# A minibinder on the helical face of a DUF1353 protein

The surface this binder covers belongs to a DUF1353 domain-containing protein from Gammaproteobacteria. It consists of a largely nonpolar helix, flanked by a proline-containing loop and by basic residues from a neighbouring helix. Our binder is a helical chain of 69 residues.

Target sequence: MFRITFKKGYKYQLEKACLIHTPILPSHPIDTYYIQLQTNGDLILARGYAWDGASGAPDVPSFMRASLVHDALYQLMRNDYLDREIHRKPADRLMRRMCLEDGMNPLLAAVAYGFVRALGEPHTRGLSRKELLFAP

Starting binder sequence: MKEILKKLGKDSKEGMIKFLKLVVEFFKKQDPEFFEAGKKAGEKMQENVKSFTRKQLEAFRQSILEALQ

Here is the predicted structure of the unmutated complex.
């Protein structure tokens, strides 16, 4: 009898590829199926990239682009393409900066930043991947 | 809000929950569409703060102060 393997779905998915300029500078180009990060900090996300939105803050329009980039960078750390000790804080600061650029009130952006600083580190580790489910 | 946060000290979970309640109420008054999303987010924020370790609470407080400089 064959067992099926599956994951729970994501809340959002990119409909078009995008390029975002970041200050996150890896020592070598990173090229994964959905995520490319150039040594100059250019982050390229492919159509179909999926993420669950923001943790610890509302999914308001001013947070969507920041949460996408933050999730992508955390995935690279989780999969050992980026050093989490070097890049987690800069990624968290970038999330706040992008929220402000997109019109988020500074107090809400500061609170969101506080949450990722306090809770984010485990999400840069492999044990935080979505759980594989089996049936039967 | 910054001055309230500075007065709370490192170990005051109750103070941080009060701060978060003030933040949520401020945004509810400013944006009716934010009301429902803010209510759910505020409940999750309070639950998260209640479960913080001492290290998480200090990281949370210090990061907000850094951001509001």
């Amino acid at each position: 009898m064959f067992r099926i393997t599956f994951k729970k779905g994501y809340k959002y998915q990119l409909e078009k590829a995008c390029l975002i300029h970041t200050p996150i500078l890896p020592s070598h180009p990173i090229d994964t199926y959905y995520i490319q990060l150039q040594t100059n900090g250019d982050l390229i996300l492919a159509r179909g990239y999926a993420w669950d939105g923001a943790s610890g803050a509302p999914d308001v329009p001013s947070f969507m682009r920041a949460s996408l980039v933050h999730d992508a960078l955390y995935q690279l750390m989780r999969n050992d393409y980026l050093d989490r000790e070097i890049h987690r804080k800069p990624a968290d600061r970038l999330m706040r900066r992008m929220c402000l650029e997109d019109g988020m009130n500074p107090l809400l952006a500061a609170v969101a930043y506080g949450f990722v600083r306090a809770l984010g580190e485990p999400h840069t580790r492999g044990l935080s991947r979505k759980e594989l489910l089996f049936a039967p | 809000m910054k001055e309230i946060l500075k007065k709370l000290g490192k170990d005051s979970k109750e103070g941080m929950i009060k701060f978060l309640k003030l933040v949520v109420e401020f945004f509810k008054k400013q944006d009716p569409e934010f009301f429902e999303a803010g209510k759910k987010a505020g409940e999750k924020m309070q639950e998260n703060v209640k479960s913080f370790t001492r290290k998480q609470l200090e990281a949370f407080r210090q990061s907000i102060l850094e951001a509001l400089q």

However reasonable they look, all structures and outcomes here are computed, not measured. Each trial alters the current lead, the best design so far, and is compared with it. Replacements are always in the binder, and target residues are marked as such.

## The target's helix and adjacent loop

Q: What happens with glutamine in place of Phe27 and leucine in place of Gly42?

A: The design ranks higher, and both replacements enter the current lead. Phe27 lies against target Asn105, Leu107 and Leu108, whereas glutamine only grazes the last. Leucine reaches target Leu108 and Val111, where glycine has no lasting contact. This new nonpolar packing may outweigh the loss, but neither replacement is tested alone.

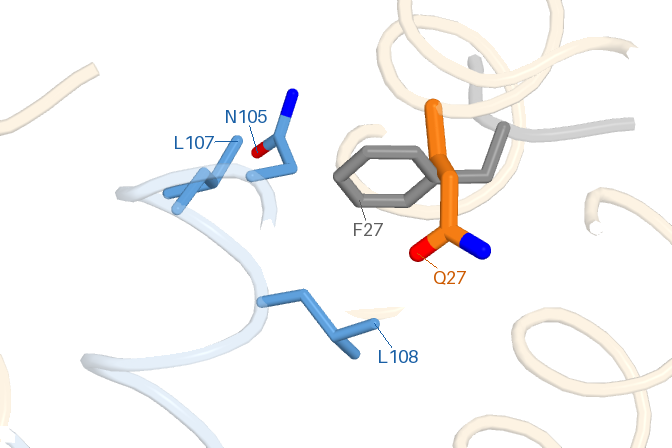
Glutamine (orange) in place of Phe27 (gray), with target Asn105, Leu107 and Leu108 (blue). Each close-up shows one of several predicted models, with close polar atoms joined by dashes; only those that persist from model to model count as bonds in the text.

Q: And histidine in place of Phe34?

A: Predicted affinity is higher, so His34 joins the current lead. Either ring, carried on a binder loop, rests on target Val60 and Pro61, while binder Leu42 now loses target Val111. Histidine is smaller and more polar, but the contacts do not explain the gain.

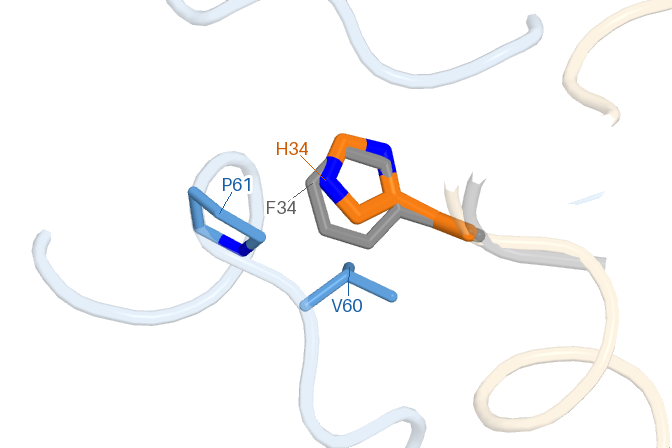
Histidine in place of Phe34, beside target Val60 and Pro61.

## The helical face and its borders

Q: Suppose the binder's last helix takes glutamate in place of Ser63 and tyrosine in place of Ala67?

A: This is expected to be a much weaker binder. Glutamate adds a salt bridge to target Arg117, but position 67 loses its backbone hydrogen bond to target Arg96, and binder Glu66 leaves target Tyr113. The bulky tyrosine may disturb this edge, though either replacement could contribute.

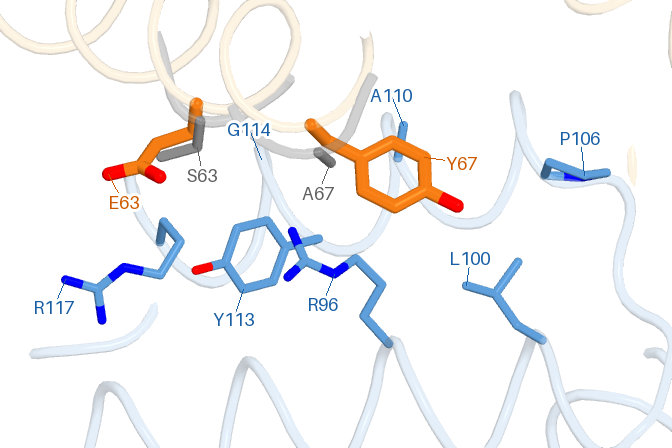
Glutamate and tyrosine in place of Ser63 and Ala67, near target Arg96, Tyr113 and Arg117.

Q: What about serine in place of Leu20, with asparagine in place of Gln30?

A: The pair ranks lower. Both side chains shorten and lose their partners: target Val111 for position 20, target Asn105 for position 30. New contacts from neighbouring binder residues apparently do not compensate.

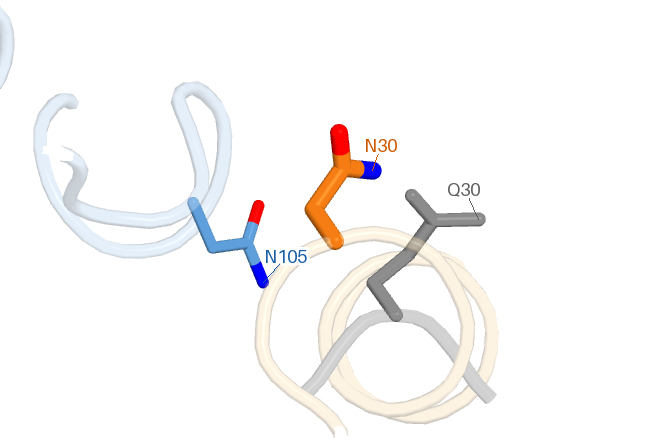
Asparagine in place of Gln30, with target Asn105.

Q: How does the design fare with glutamine in place of Lys44 and methionine in place of Phe60?

A: Predicted affinity is about unchanged. Glutamine gains a hydrogen bond to the backbone of target Gly56, while methionine keeps target Gly114 and Phe115 but gives up target Val111. The effects may cancel, or both may be small. Neither replacement is kept.

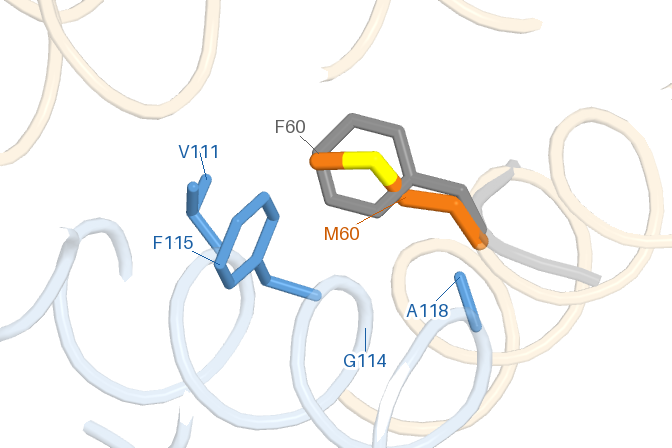
Methionine in place of Phe60, with target Val111, Gly114 and Phe115.

Q: What do you expect from phenylalanine in place of both Leu42 and Gln56?

A: The combination is predicted to weaken binding. Position 42 keeps target Leu108 and adds target Pro58, and position 56 stays on target Leu119. However, binder His34 loses target Val60, and binder Phe52 loses target Ala118. Perhaps the added rings displace their neighbours.

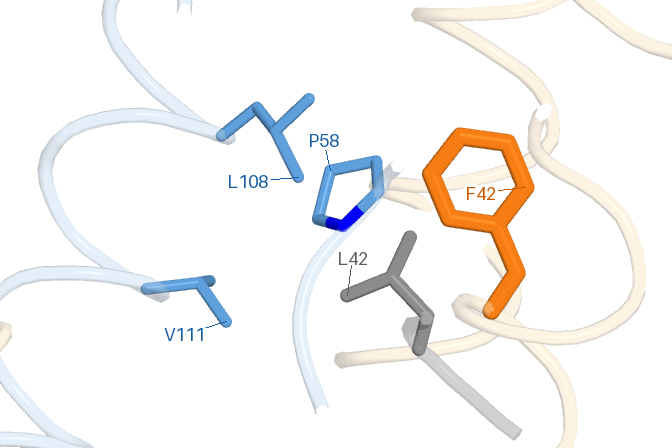
Phenylalanine in place of Leu42, among target Pro58, Leu108 and Val111.

Q: What does isoleucine in place of Ala67 do on its own?

A: It is predicted to be harmful. The backbone hydrogen bond to target Arg96 survives, and isoleucine reaches target Tyr113, but binder Glu66 stops packing against that ring. Together with the tyrosine trial, this suggests there is room only for a small side chain.

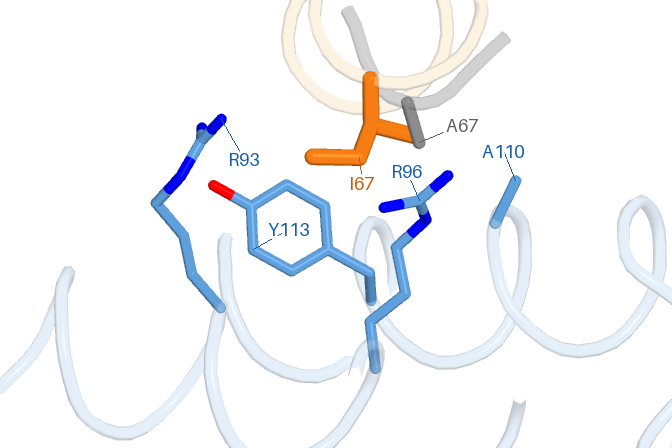
Isoleucine in place of Ala67, near target Arg96, Ala110 and Tyr113.

## From target Leu107 to Leu119

Q: How about alanine in place of Leu20?

A: Predicted affinity is lower. Alanine no longer reaches target Val111, and binder Val23 loses that partner too, although binder Phe19 moves in. As with serine, the side chain seems too short to cover this nonpolar spot.

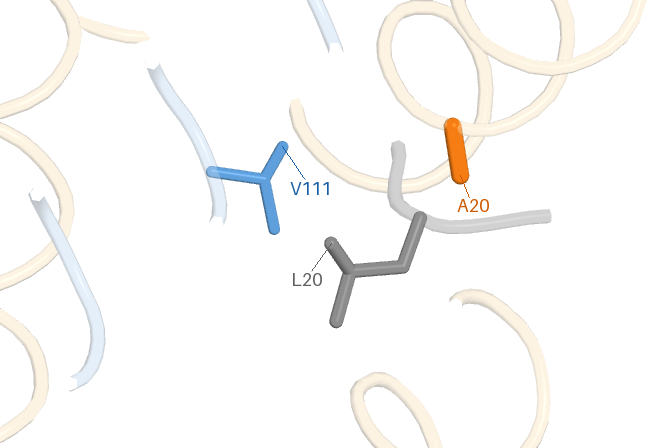
Alanine in place of Leu20, with target Val111.

Q: What follows from phenylalanine in place of Val23 and valine in place of Gln27?

A: The design ranks far lower. Phenylalanine keeps target Leu107 and Val111 and adds target Leu108, while position 27 loses its faint contacts. Binder Leu20, His34 and Leu42 each lose a partner, which suggests crowding, though the two replacements cannot be separated.

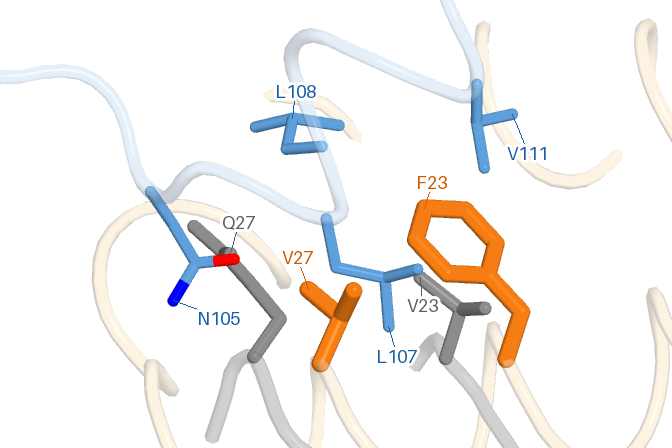
Phenylalanine and valine in place of Val23 and Gln27, near target Leu107, Leu108 and Val111.

Q: And if a binder loop carries methionine in place of Phe52?

A: The replacement is predicted to be harmless, with no gain, and is not kept. Methionine holds target Phe115 and Leu119, while contact with target Ala118 passes to binder Phe60. A flexible nonpolar chain can apparently stand in for the ring.

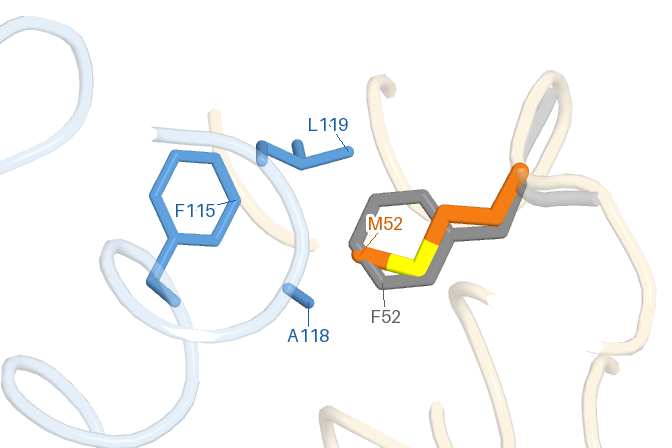
Methionine in place of Phe52, beside target Phe115, Ala118 and Leu119.

Q: Where do we land with isoleucine in place of Phe26 and lysine in place of Leu68?

A: Predicted affinity is far lower. Both original residues cover target Leu107, and Leu68 also meets target Ala110. Isoleucine merely brushes the surface, and lysine finds no stable partner. Uncovering this patch is a likely cost, since a charged side chain is a poor match for hydrocarbon.

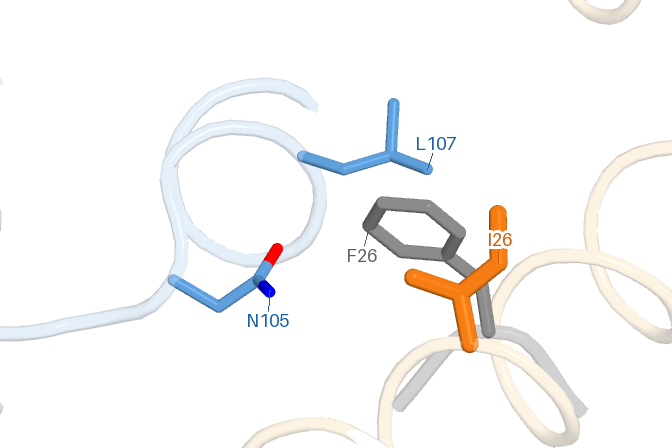
Isoleucine in place of Phe26, with target Asn105 and Leu107.

Q: What is the effect of arginine in place of Ile64?

A: We get what is expected to be a weaker binder. Isoleucine sits on target Ala110 and Val111, whereas arginine settles on neither, probably because they offer nothing to pair with its charge. Binder Phe60 also loses target Val111.

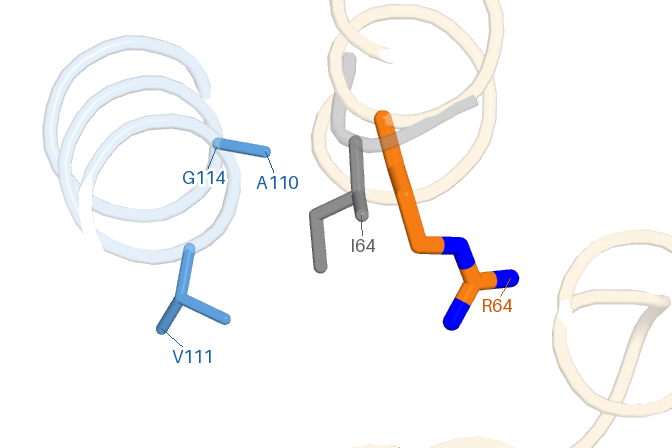
Arginine in place of Ile64, near target Ala110, Val111 and Gly114.

## Across the target's loop and along its helix

Q: What comes of leucine in place of Ala41 and glutamine in place of Ala59?

A: The design ranks about the same, and the current lead stands. Leucine trades target Ala57 and Pro58 for target Phe63. Glutamine keeps target Ala118 and adds target Arg117. These margins seem able to accommodate longer side chains, at least together.

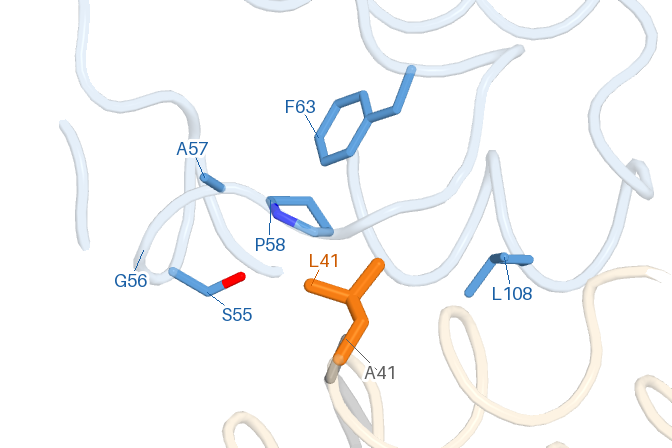
Leucine in place of Ala41, with target Ala57, Pro58 and Phe63.

Q: What if leucine in place of Ala41 comes with arginine in place of Leu68?

A: This pair is predicted to weaken binding greatly. Leucine now only skims the target, and arginine loses target Leu107 and Ala110. The previous trial tolerates Leu41, and the lysine trial also fares badly, so suspicion falls on position 68, although it is never changed alone.

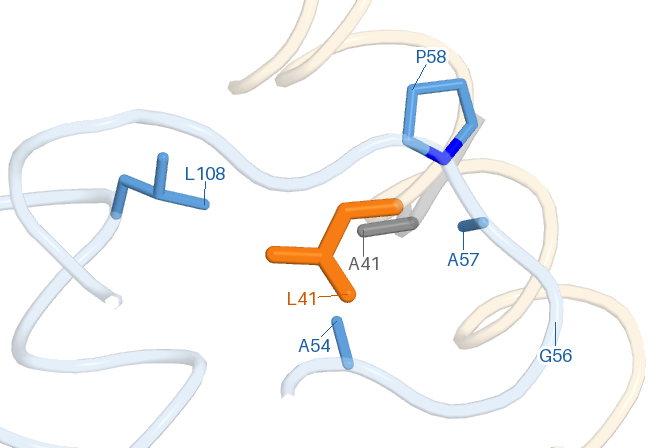
Leucine in place of Ala41, with target Ala54, Ala57 and Leu108.

Q: How does phenylalanine in place of Leu20 compare?

A: Predicted affinity holds roughly level, and leucine stays. The ring preserves the contact with target Val111 that serine and alanine lose. Nonpolar reach seems to matter more here than exact shape.

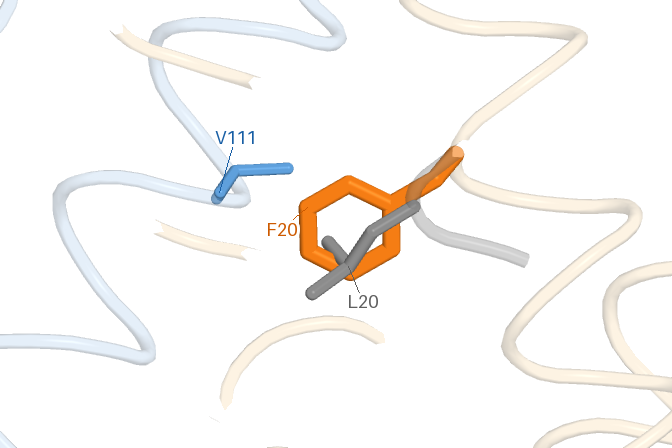
Phenylalanine in place of Leu20, beside target Val111.

Q: What about lysine in place of Leu20, together with phenylalanine in place of Ile64?

A: Together they are predicted to be very harmful. Phenylalanine keeps target Ala110 and Val111 and adds target Leu107. Lysine, however, fails to hold target Val111, as does binder Val23. That resembles the alanine trial at position 20, though the larger ring may also carry a cost.

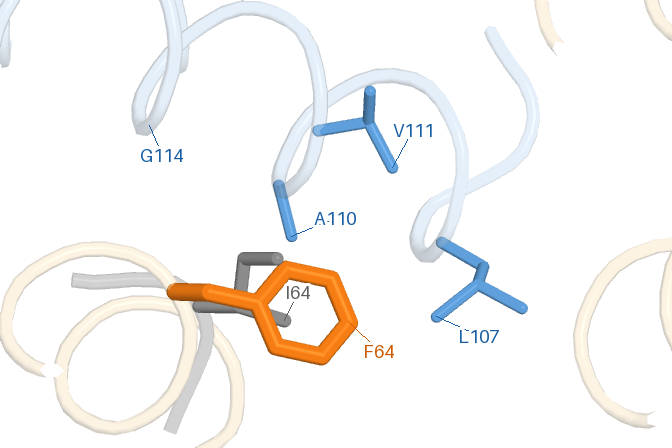
Phenylalanine in place of Ile64, among target Leu107, Ala110 and Val111.

Q: What happens with glycine in place of Gln56?

A: It ranks lower. Glutamine lies against target Leu119, whereas glycine only just reaches target Ala118, which binder Phe52 now loses. Besides removing packing, glycine may loosen the binder's last helix.

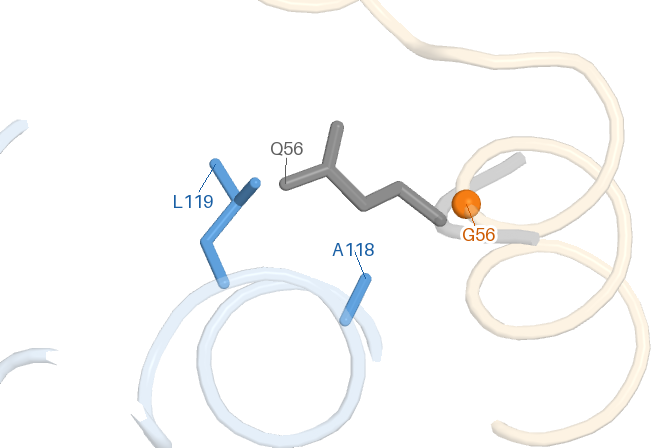
Glycine in place of Gln56, with target Ala118 and Leu119.

## The whole interface

The best design comes from the second trial and carries Gln27, His34 and Leu42. It ranks far higher than the start, and its interface is modelled with confidence.

Final binder sequence: MKEILKKLGKDSKEGMIKFLKLVVEFQKKQDPEHFEAGKKALEKMQENVKSFTRKQLEAFRQSILEALQ

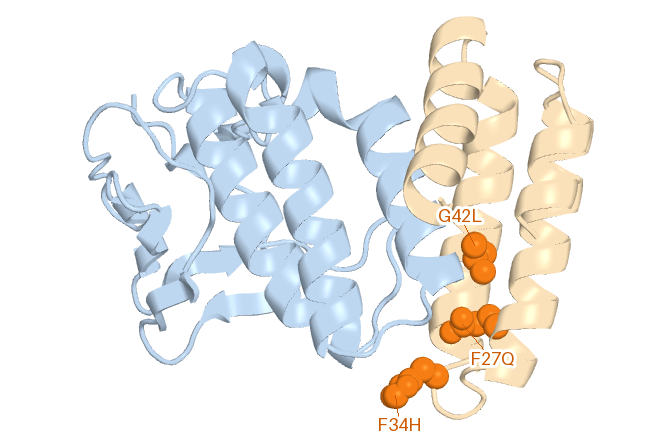
The final complex, with the target pale blue, the binder pale orange, and binder Gln27, His34 and Leu42 as orange spheres.

So what does this target want? The predictions favor nonpolar cover along its helix. That means leucine or phenylalanine at binder position 20 and isoleucine at 64 around target Val111, with binder Val23, Phe26 and Leu68 over target Leu107. Binder Met45, Phe60 and either phenylalanine or methionine at 52 cover target Phe115.

At the borders, they favor histidine at binder position 34, glutamine at 56 and a small alanine at 67, beside binder Glu66 and its salt bridge to target Arg93. Binder Gln27 and Leu42 are supported as a pair.

They argue against short side chains at binder position 20, glycine at 56, bulk at 67 and positive charge at 64. Paired trials also caution against positive charge at 20 or 68 and a large ring at 23. An added contact, even a salt bridge, does not ensure higher predicted affinity when the packing around it is lost.